# Side-chain swaps in a minibinder against glutaredoxin

The target was glutaredoxin, with the sequence: MAVMQQIQAEVDRYPLVLFMKGTPQYPMCGFSSRAVQALMAAGAVTLRTVNVLEEPEIRANLPRFSNLPTFPQLFINGELIGGCDIVMELFESGELKRIVEEATQG

The starting minibinder had the sequence: SNEFDKFLESPAGYKGDLNFLAENILKAVKDEKLREKFAKKLEKIISLVKLDKEQAIKVLQALNAAYYYVRKNDIKTADQQFDKLIKFLEAN

Predicted starting complex, target first:
Amino acid sequence: MAVMQQIQAEVDRYPLVLFMKGTPQYPMCGFSSRAVQALMAAGAVTLRTVNVLEEPEIRANLPRFSNLPTFPQLFINGELIGGCDIVMELFESGELKRIVEEATQG
Amino acid sequence: SNEFDKFLESPAGYKGDLNFLAENILKAVKDEKLREKFAKKLEKIISLVKLDKEQAIKVLQALNAAYYYVRKNDIKTADQQFDKLIKFLEAN
């Protein structure tokens, strides 16, 4: 119960949240690395990242929260976008940049 | 733990993740006839996938992308992605 509230608070507090294995500086999974690189290239300068390797309760419970069993998982404005493949697909089409700009309007 | 990670990276763990994702994709499909069509395609995908780390994760990531389009009600794109994945699996 407490961990689900913690996950909800993360995705509600920050416009861009990436649950990943490792950190942007030291990704521990190729999928997490590609997702963070695409987001940075798309202008996600305010990206909140959560290293699930340091948060075992989040790692274990995020799938039940999001209905997605794998990592990374990108949330924008509280909505699940998906994992690496959809992030890359949206990046390559230019849609990721548009979505990121809308979410972080500044 | 190492034992938790070993299970998640086992054939049983990958099979569980595939079934969990497939069930959630189908729950997001409102139309009953379309849900039945997608259920058959997802069943075929799961039956074809090799449960080693490389292919299982590749398929899970591809299904994550299709799930996004289902949630956005872009049924045509989701359906095309299922067919592309089936063709990939039949060739590999």
């Amino acid at each position: 119960m407490a961990v689900m509230q913690q996950i909800q608070a993360e995705v509600d507090r920050y416009p861009l949240v990436l649950f990943m294995k490792g950190t942007p500086q030291y990704p521990m999974c190729g999928f997490s690395s590609r997702a963070v690189q695409a987001l940075m290239a798309a202008g996600a300068v305010t990206l909140r990242t959560v290293n699930v390797l340091e948060e075992p309760e989040i790692r274990a419970n995020l799938p039940r929260f999001s209905n997605l069993p794998t990592f990374p998982q990108l949330f924008i404005n509280g909505e699940l976008i998906g994992g690496c493949d959809i992030v890359m697909e949206l990046f390559e089409s230019g849609e990721l940049k548009r979505i990121v700009e809308e979410a972080t309007q500044g | 733990s190492n034992e938790f990670d070993k299970f998640l990276e086992s054939p049983a763990g990958y099979k569980g993740d595939l079934n969990f994702l497939a069930e959630n994709i189908l729950k997001a499909v409102k139309d009953e006839k379309l849900r039945e069509k997608f259920a058959k395609k997802l069943e075929k995908i799961i039956s074809l996938v090799k449960l080693d780390k490389e292919q299982a994760i590749k398929v899970l990531q591809a299904l994550n992308a299709a799930y996004y389009y289902v949630r956005k009600n872009d049924i045509k794109t989701a359906d095309q992605q299922f067919d592309k994945l089936i063709k990939f699996l039949e060739a590999n």

All structures and changes in binding described here were computed from models of the interface, and none was measured.

## Contacts with target E89, F31 and R59

Engineered into the starting design, the Q81K swap in binder helix 5 tightened predicted binding. The glutamine had made a hydrogen bond to target E89, and the lysine formed a salt bridge with the same residue. A positive charge probably suited this carboxylate better than a neutral amide did. The variant became the working design, the best so far and the basis for the next trial.

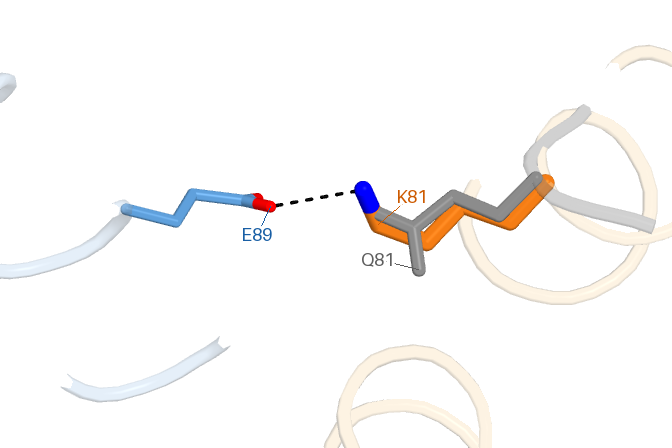
Binder swap Q81K is shown with target E89, with the old side chain in gray, the new one in orange and the target in blue. Only one of the repeated predictions is pictured each time, with dashes for its possible hydrogen bonds; a bond that most other predictions lack is treated as absent in the text.

The next trial evaluated I57E in binder helix 4, and this variant was predicted to bind more strongly than the working design. Both isoleucine and glutamate lay against target F31, so that contact did not explain the gain. A hydrogen bond from the backbone of binder A62 to target D85, also seen in the starting model, reappeared. I57E was carried forward.

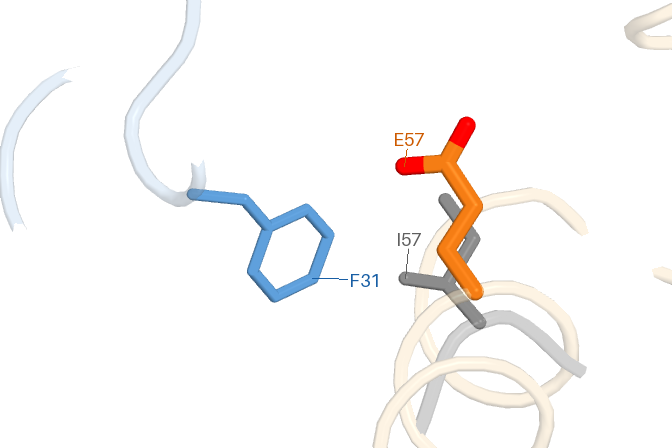
Binder swap I57E is shown beside target F31.

Swapping in D5E, in helix 1, left an about equally good binder in the prediction. Aspartate and glutamate each formed a salt bridge with target R59, suggesting that the extra reach added little. The working design kept D5.

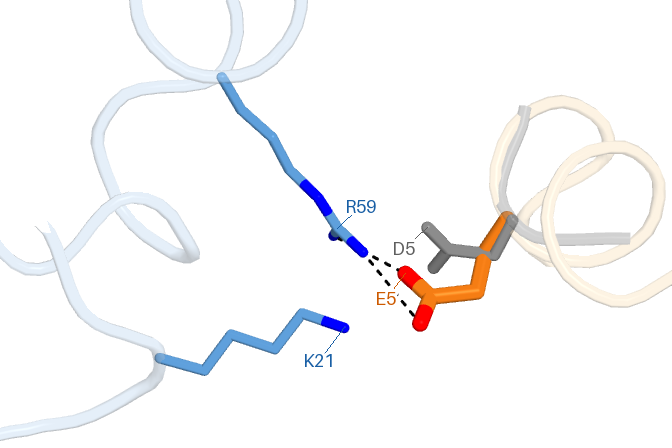
Binder swap D5E is shown with target K21 and R59.

## Along helix 4 and into helix 5

The paired helix 4 swaps E57D and Q61V were likely a large setback. In the working design, binder E57 had rested on target F31, while binder Q61 had touched target F31 and D85 and hydrogen-bonded to the backbone of target F71 and C84. The variant could not be placed on the target with confidence, so its contacts were unknown. Valine cannot make side-chain hydrogen bonds, which offers a plausible cause, but the shorter acid at position 57 may also have contributed. Neither swap was kept.

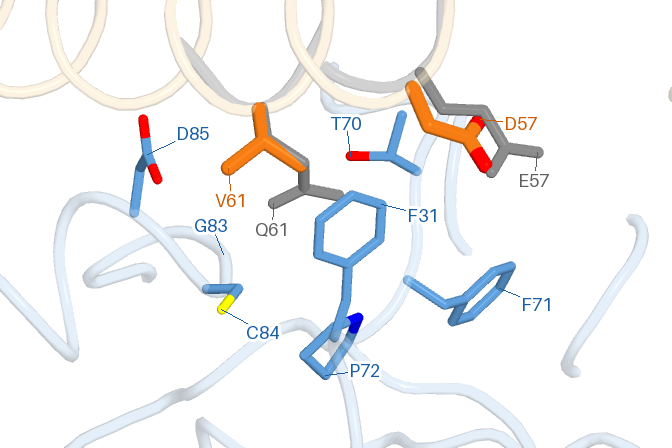
Binder swaps E57D and Q61V are shown among target residues including F31, F71, C84 and D85.

In the model, N64G and Y67F, also in helix 4, appeared to leave the design better at binding glutaredoxin. Binder N64 had lain against target L68 and hydrogen-bonded to the backbone of target G83, whereas glycine only grazed target L68. Binder Y67 had made marginal contact with target N67 and L68, but phenylalanine settled against N67, and binder L21 gained contact with target L68. Closer packing along this target loop may have outweighed the lost hydrogen bond, although neither swap could be credited alone. Both entered the working design.

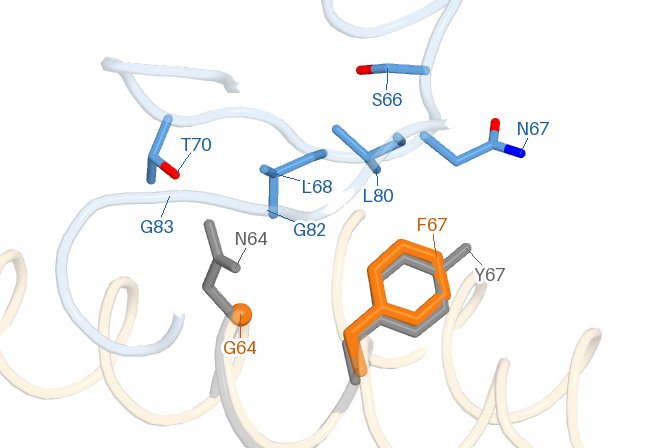
Binder swaps N64G and Y67F are shown with target residues including N67, L68 and G83.

With R71K in helix 4 and K81T in helix 5, predicted binding went down sharply. Binder R71 had leaned on target L80 and hydrogen-bonded to the backbone of target L80 and I81, both in a strand; lysine merely brushed L80. Threonine at binder position 81 lost the salt bridge to target E89 and found no lasting partner. Arginine's broad guanidinium group can span neighbouring backbone carbonyls more readily than lysine's amine, and threonine is short and uncharged, so either loss could have mattered. The pair was discarded.

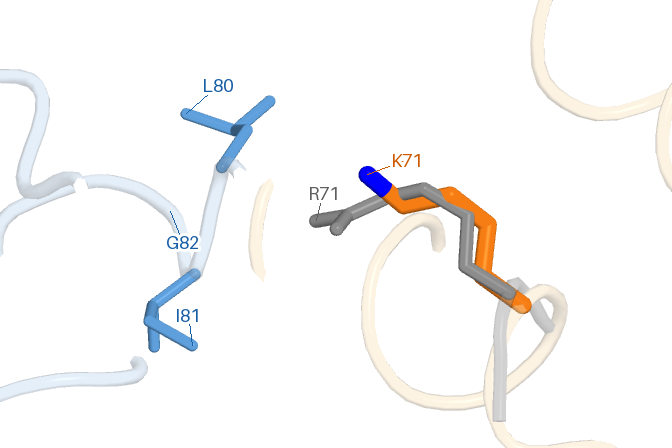
Binder swap R71K is shown against target L80, I81 and G82.

## Helix 2 and the target loop around P69

Introduced into helix 2 of the working design, L21D greatly loosened modelled binding. The leucine had nestled against target L68 and P69, whereas the aspartate variant had a backbone hydrogen bond to target N67 and sat differently on the target. Binder I25 now met target N67 and binder L60 met target P69, but binder D5, D17 and F20 lost their respective contacts with target R59, P69 and P63. Burying a carboxylate against nonpolar side chains is costly, which probably drove the rearrangement. L21 was retained.

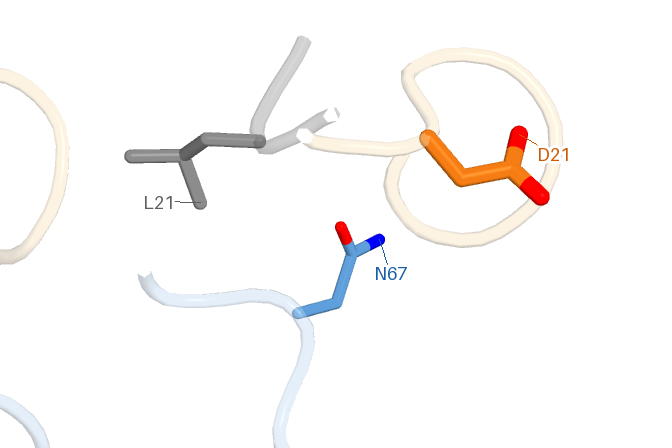
Binder swap L21D is shown near target N67, with the old binder laid onto the new pose.

## The target helix from D85 to L90

When K58I in helix 4 was evaluated, the binder was computed to bind about as strongly as the working design. Both side chains only skimmed target D85, so this position seemed peripheral. The swap was not adopted.

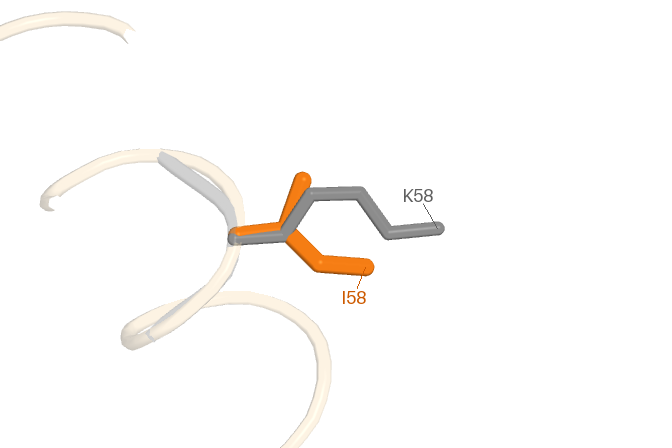
Binder swap K58I is shown with no target residue close enough to be drawn.

Swapping in Y68F, further along helix 4, gave a binder of much the same expected strength. The tyrosine had covered target I81, I86 and L90, and phenylalanine kept the isoleucines while losing L90. The hydroxyl and the extra reach apparently contributed little, and Y68 stayed.

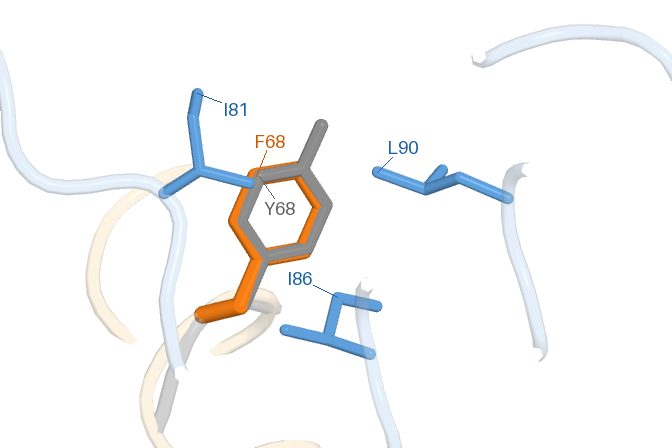
Binder swap Y68F is shown with target I81, I86 and L90.

A65K, in the same helix, was likely a wash. Lysine preserved the alanine's packing against target D85 and I86 and extended to target E89, forming a salt bridge, while binder L21 lost touch with target L68. Because binder K81 already paired with E89, another positive charge may have had little to add. The working design kept A65.

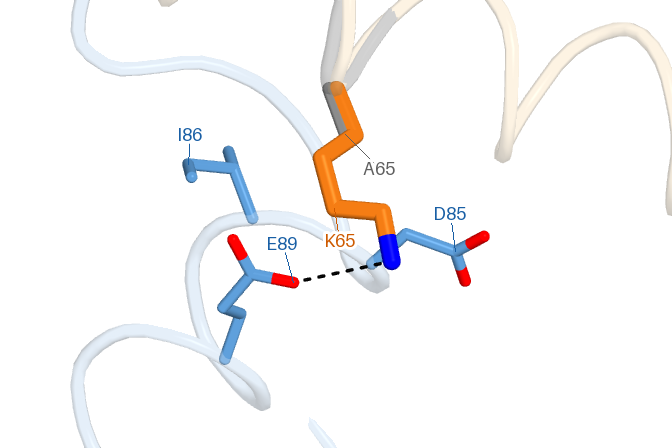
Binder swap A65K is shown with target D85, I86 and E89.

## Helix 1 and the aromatic contacts

D5E was tried again, now alongside G64 and F67, and in the model it appeared to leave the binder no better or worse. The salt bridge from helix 1 to target R59 persisted, and binder F4 picked up a contact with target A60 without evident benefit. Either acid seemed adequate, and D5 remained.

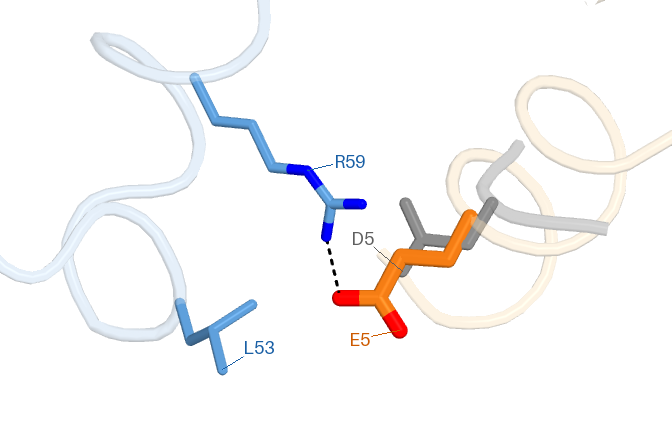
Binder swap D5E is shown with target L53 and R59.

With F20Y in helix 2 and Y68V in helix 4, predicted binding stayed about level. Binder Y20 kept the ring's contacts with target P63, N67 and P69 and added a hydrogen bond to the P63 backbone, while the smaller binder V68 held target I86 but lost I81 and L90. Elsewhere, binder F4 and L8 met target A60 and R59, respectively, and binder E9 formed a salt bridge with target K21. Binder L21 parted from target L68, and binder Q61 and A65 from target D85. These gains and losses may have offset each other, and neither swap was carried forward.

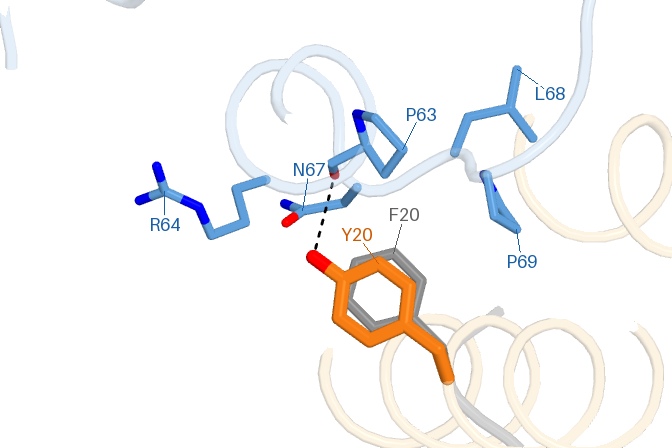
Binder swap F20Y is shown with target P63, R64, N67, L68 and P69.

Built into the working design alone, Y68L preserved predicted binding. The leucine lay against target L80, I81, G82 and I86, giving up the tyrosine's contact with L90. Binder F4, L8 and E9 gained the same contacts as in the preceding trial, while binder L21, L60 and Q61 lost their respective packing against target L68, T70 and D85. This hydrophobic patch apparently did not require an aromatic ring. The working design was unchanged.

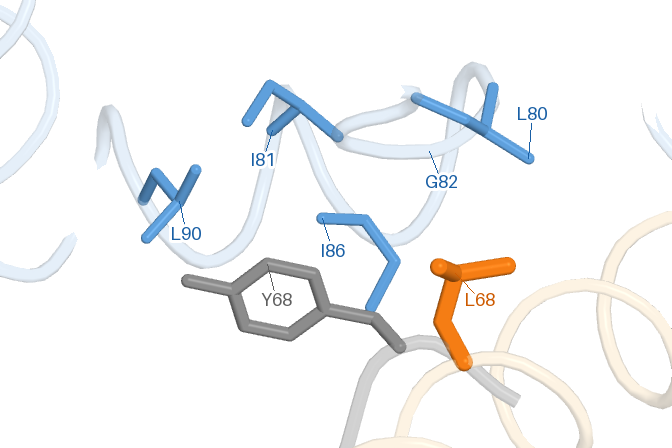
Binder swap Y68L is shown with target L80, I81, G82, I86 and L90.

## Around target P69, T70 and F31

Evaluation of D17S in helix 2 gave a binder predicted to hold the target about as well as the working design. Serine sat against target P69 as aspartate had, suggesting that the charge was dispensable. D17 was left in place.

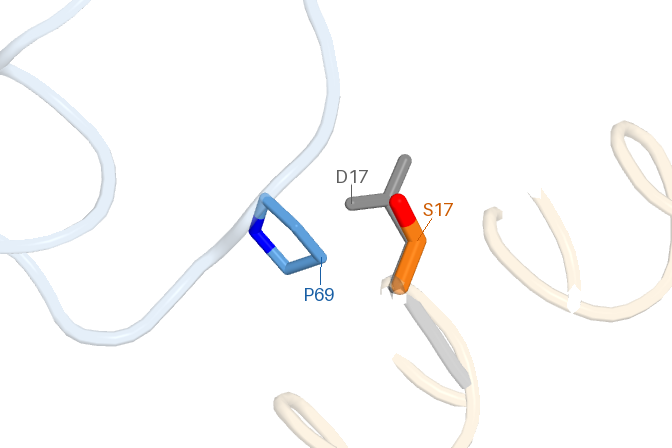
Binder swap D17S is shown beside target P69.

Swapping in E57L and L60N, both in helix 4, left a far weaker binder in the prediction. The new side chains still lay against target F31 and T70, respectively, but binder Q61 exchanged its hydrogen bond to the backbone of target F71 for one to target T70. That rearrangement, the loss of the acid at position 57 or the polar amide at position 60 could each have contributed; the contacts did not settle which. Both swaps were dropped.

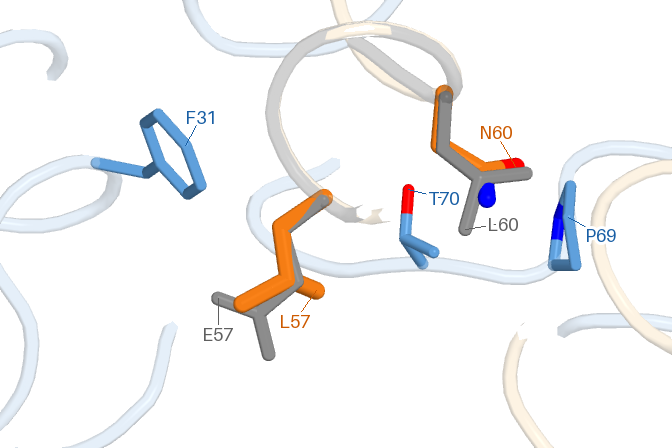
Binder swaps E57L and L60N are shown with target F31, P69 and T70.

D17M in helix 2 likely made no appreciable difference. Methionine touched target P69, as aspartate and serine had, so the position seemed tolerant of both size and polarity. The swap was not kept.

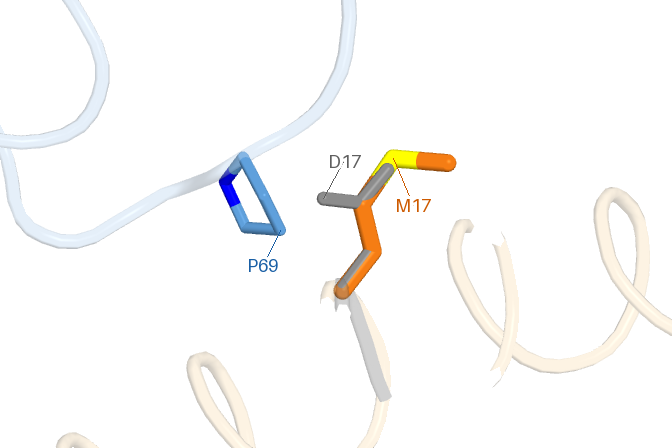
Binder swap D17M is shown beside target P69.

## The interface as a whole

The best design of the series carried Q81K, I57E, N64G and Y67F and was predicted to bind far better than the start, with a confidently modelled interface.

Its sequence was: SNEFDKFLESPAGYKGDLNFLAENILKAVKDEKLREKFAKKLEKIISLVKLDKEQAEKVLQALGAAFYYVRKNDIKTADQKFDKLIKFLEAN

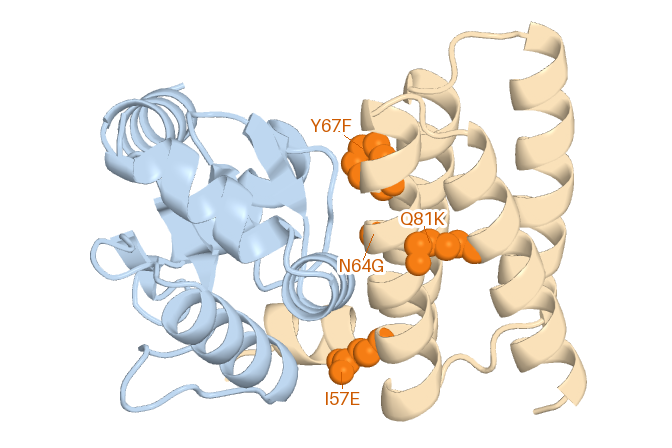
The whole final complex is shown with the target in pale blue, the binder in pale orange and the side chains that differ from the start as orange spheres.

The predictions favored an interface carried by binder helix 4, with support from helices 1, 2 and 5. Among polar residues, they favored lysine at binder position 81 opposite target E89, glutamate over isoleucine at 57, and Q61 and R71 to hydrogen-bond with the target backbone, although those two were changed only in paired swaps. Along the target loop from N67 to T70, they favored nonpolar packing by binder L21 and L60, a ring at position 20, and G64 together with F67.

Binder position 68 accepted aromatic or aliphatic side chains, position 5 accepted either acid, and the swaps at 17, 58 and 65 made little difference. The predictions argued against placing an acid at binder position 21, and against the combinations E57D with Q61V, R71K with K81T, and E57L with L60N.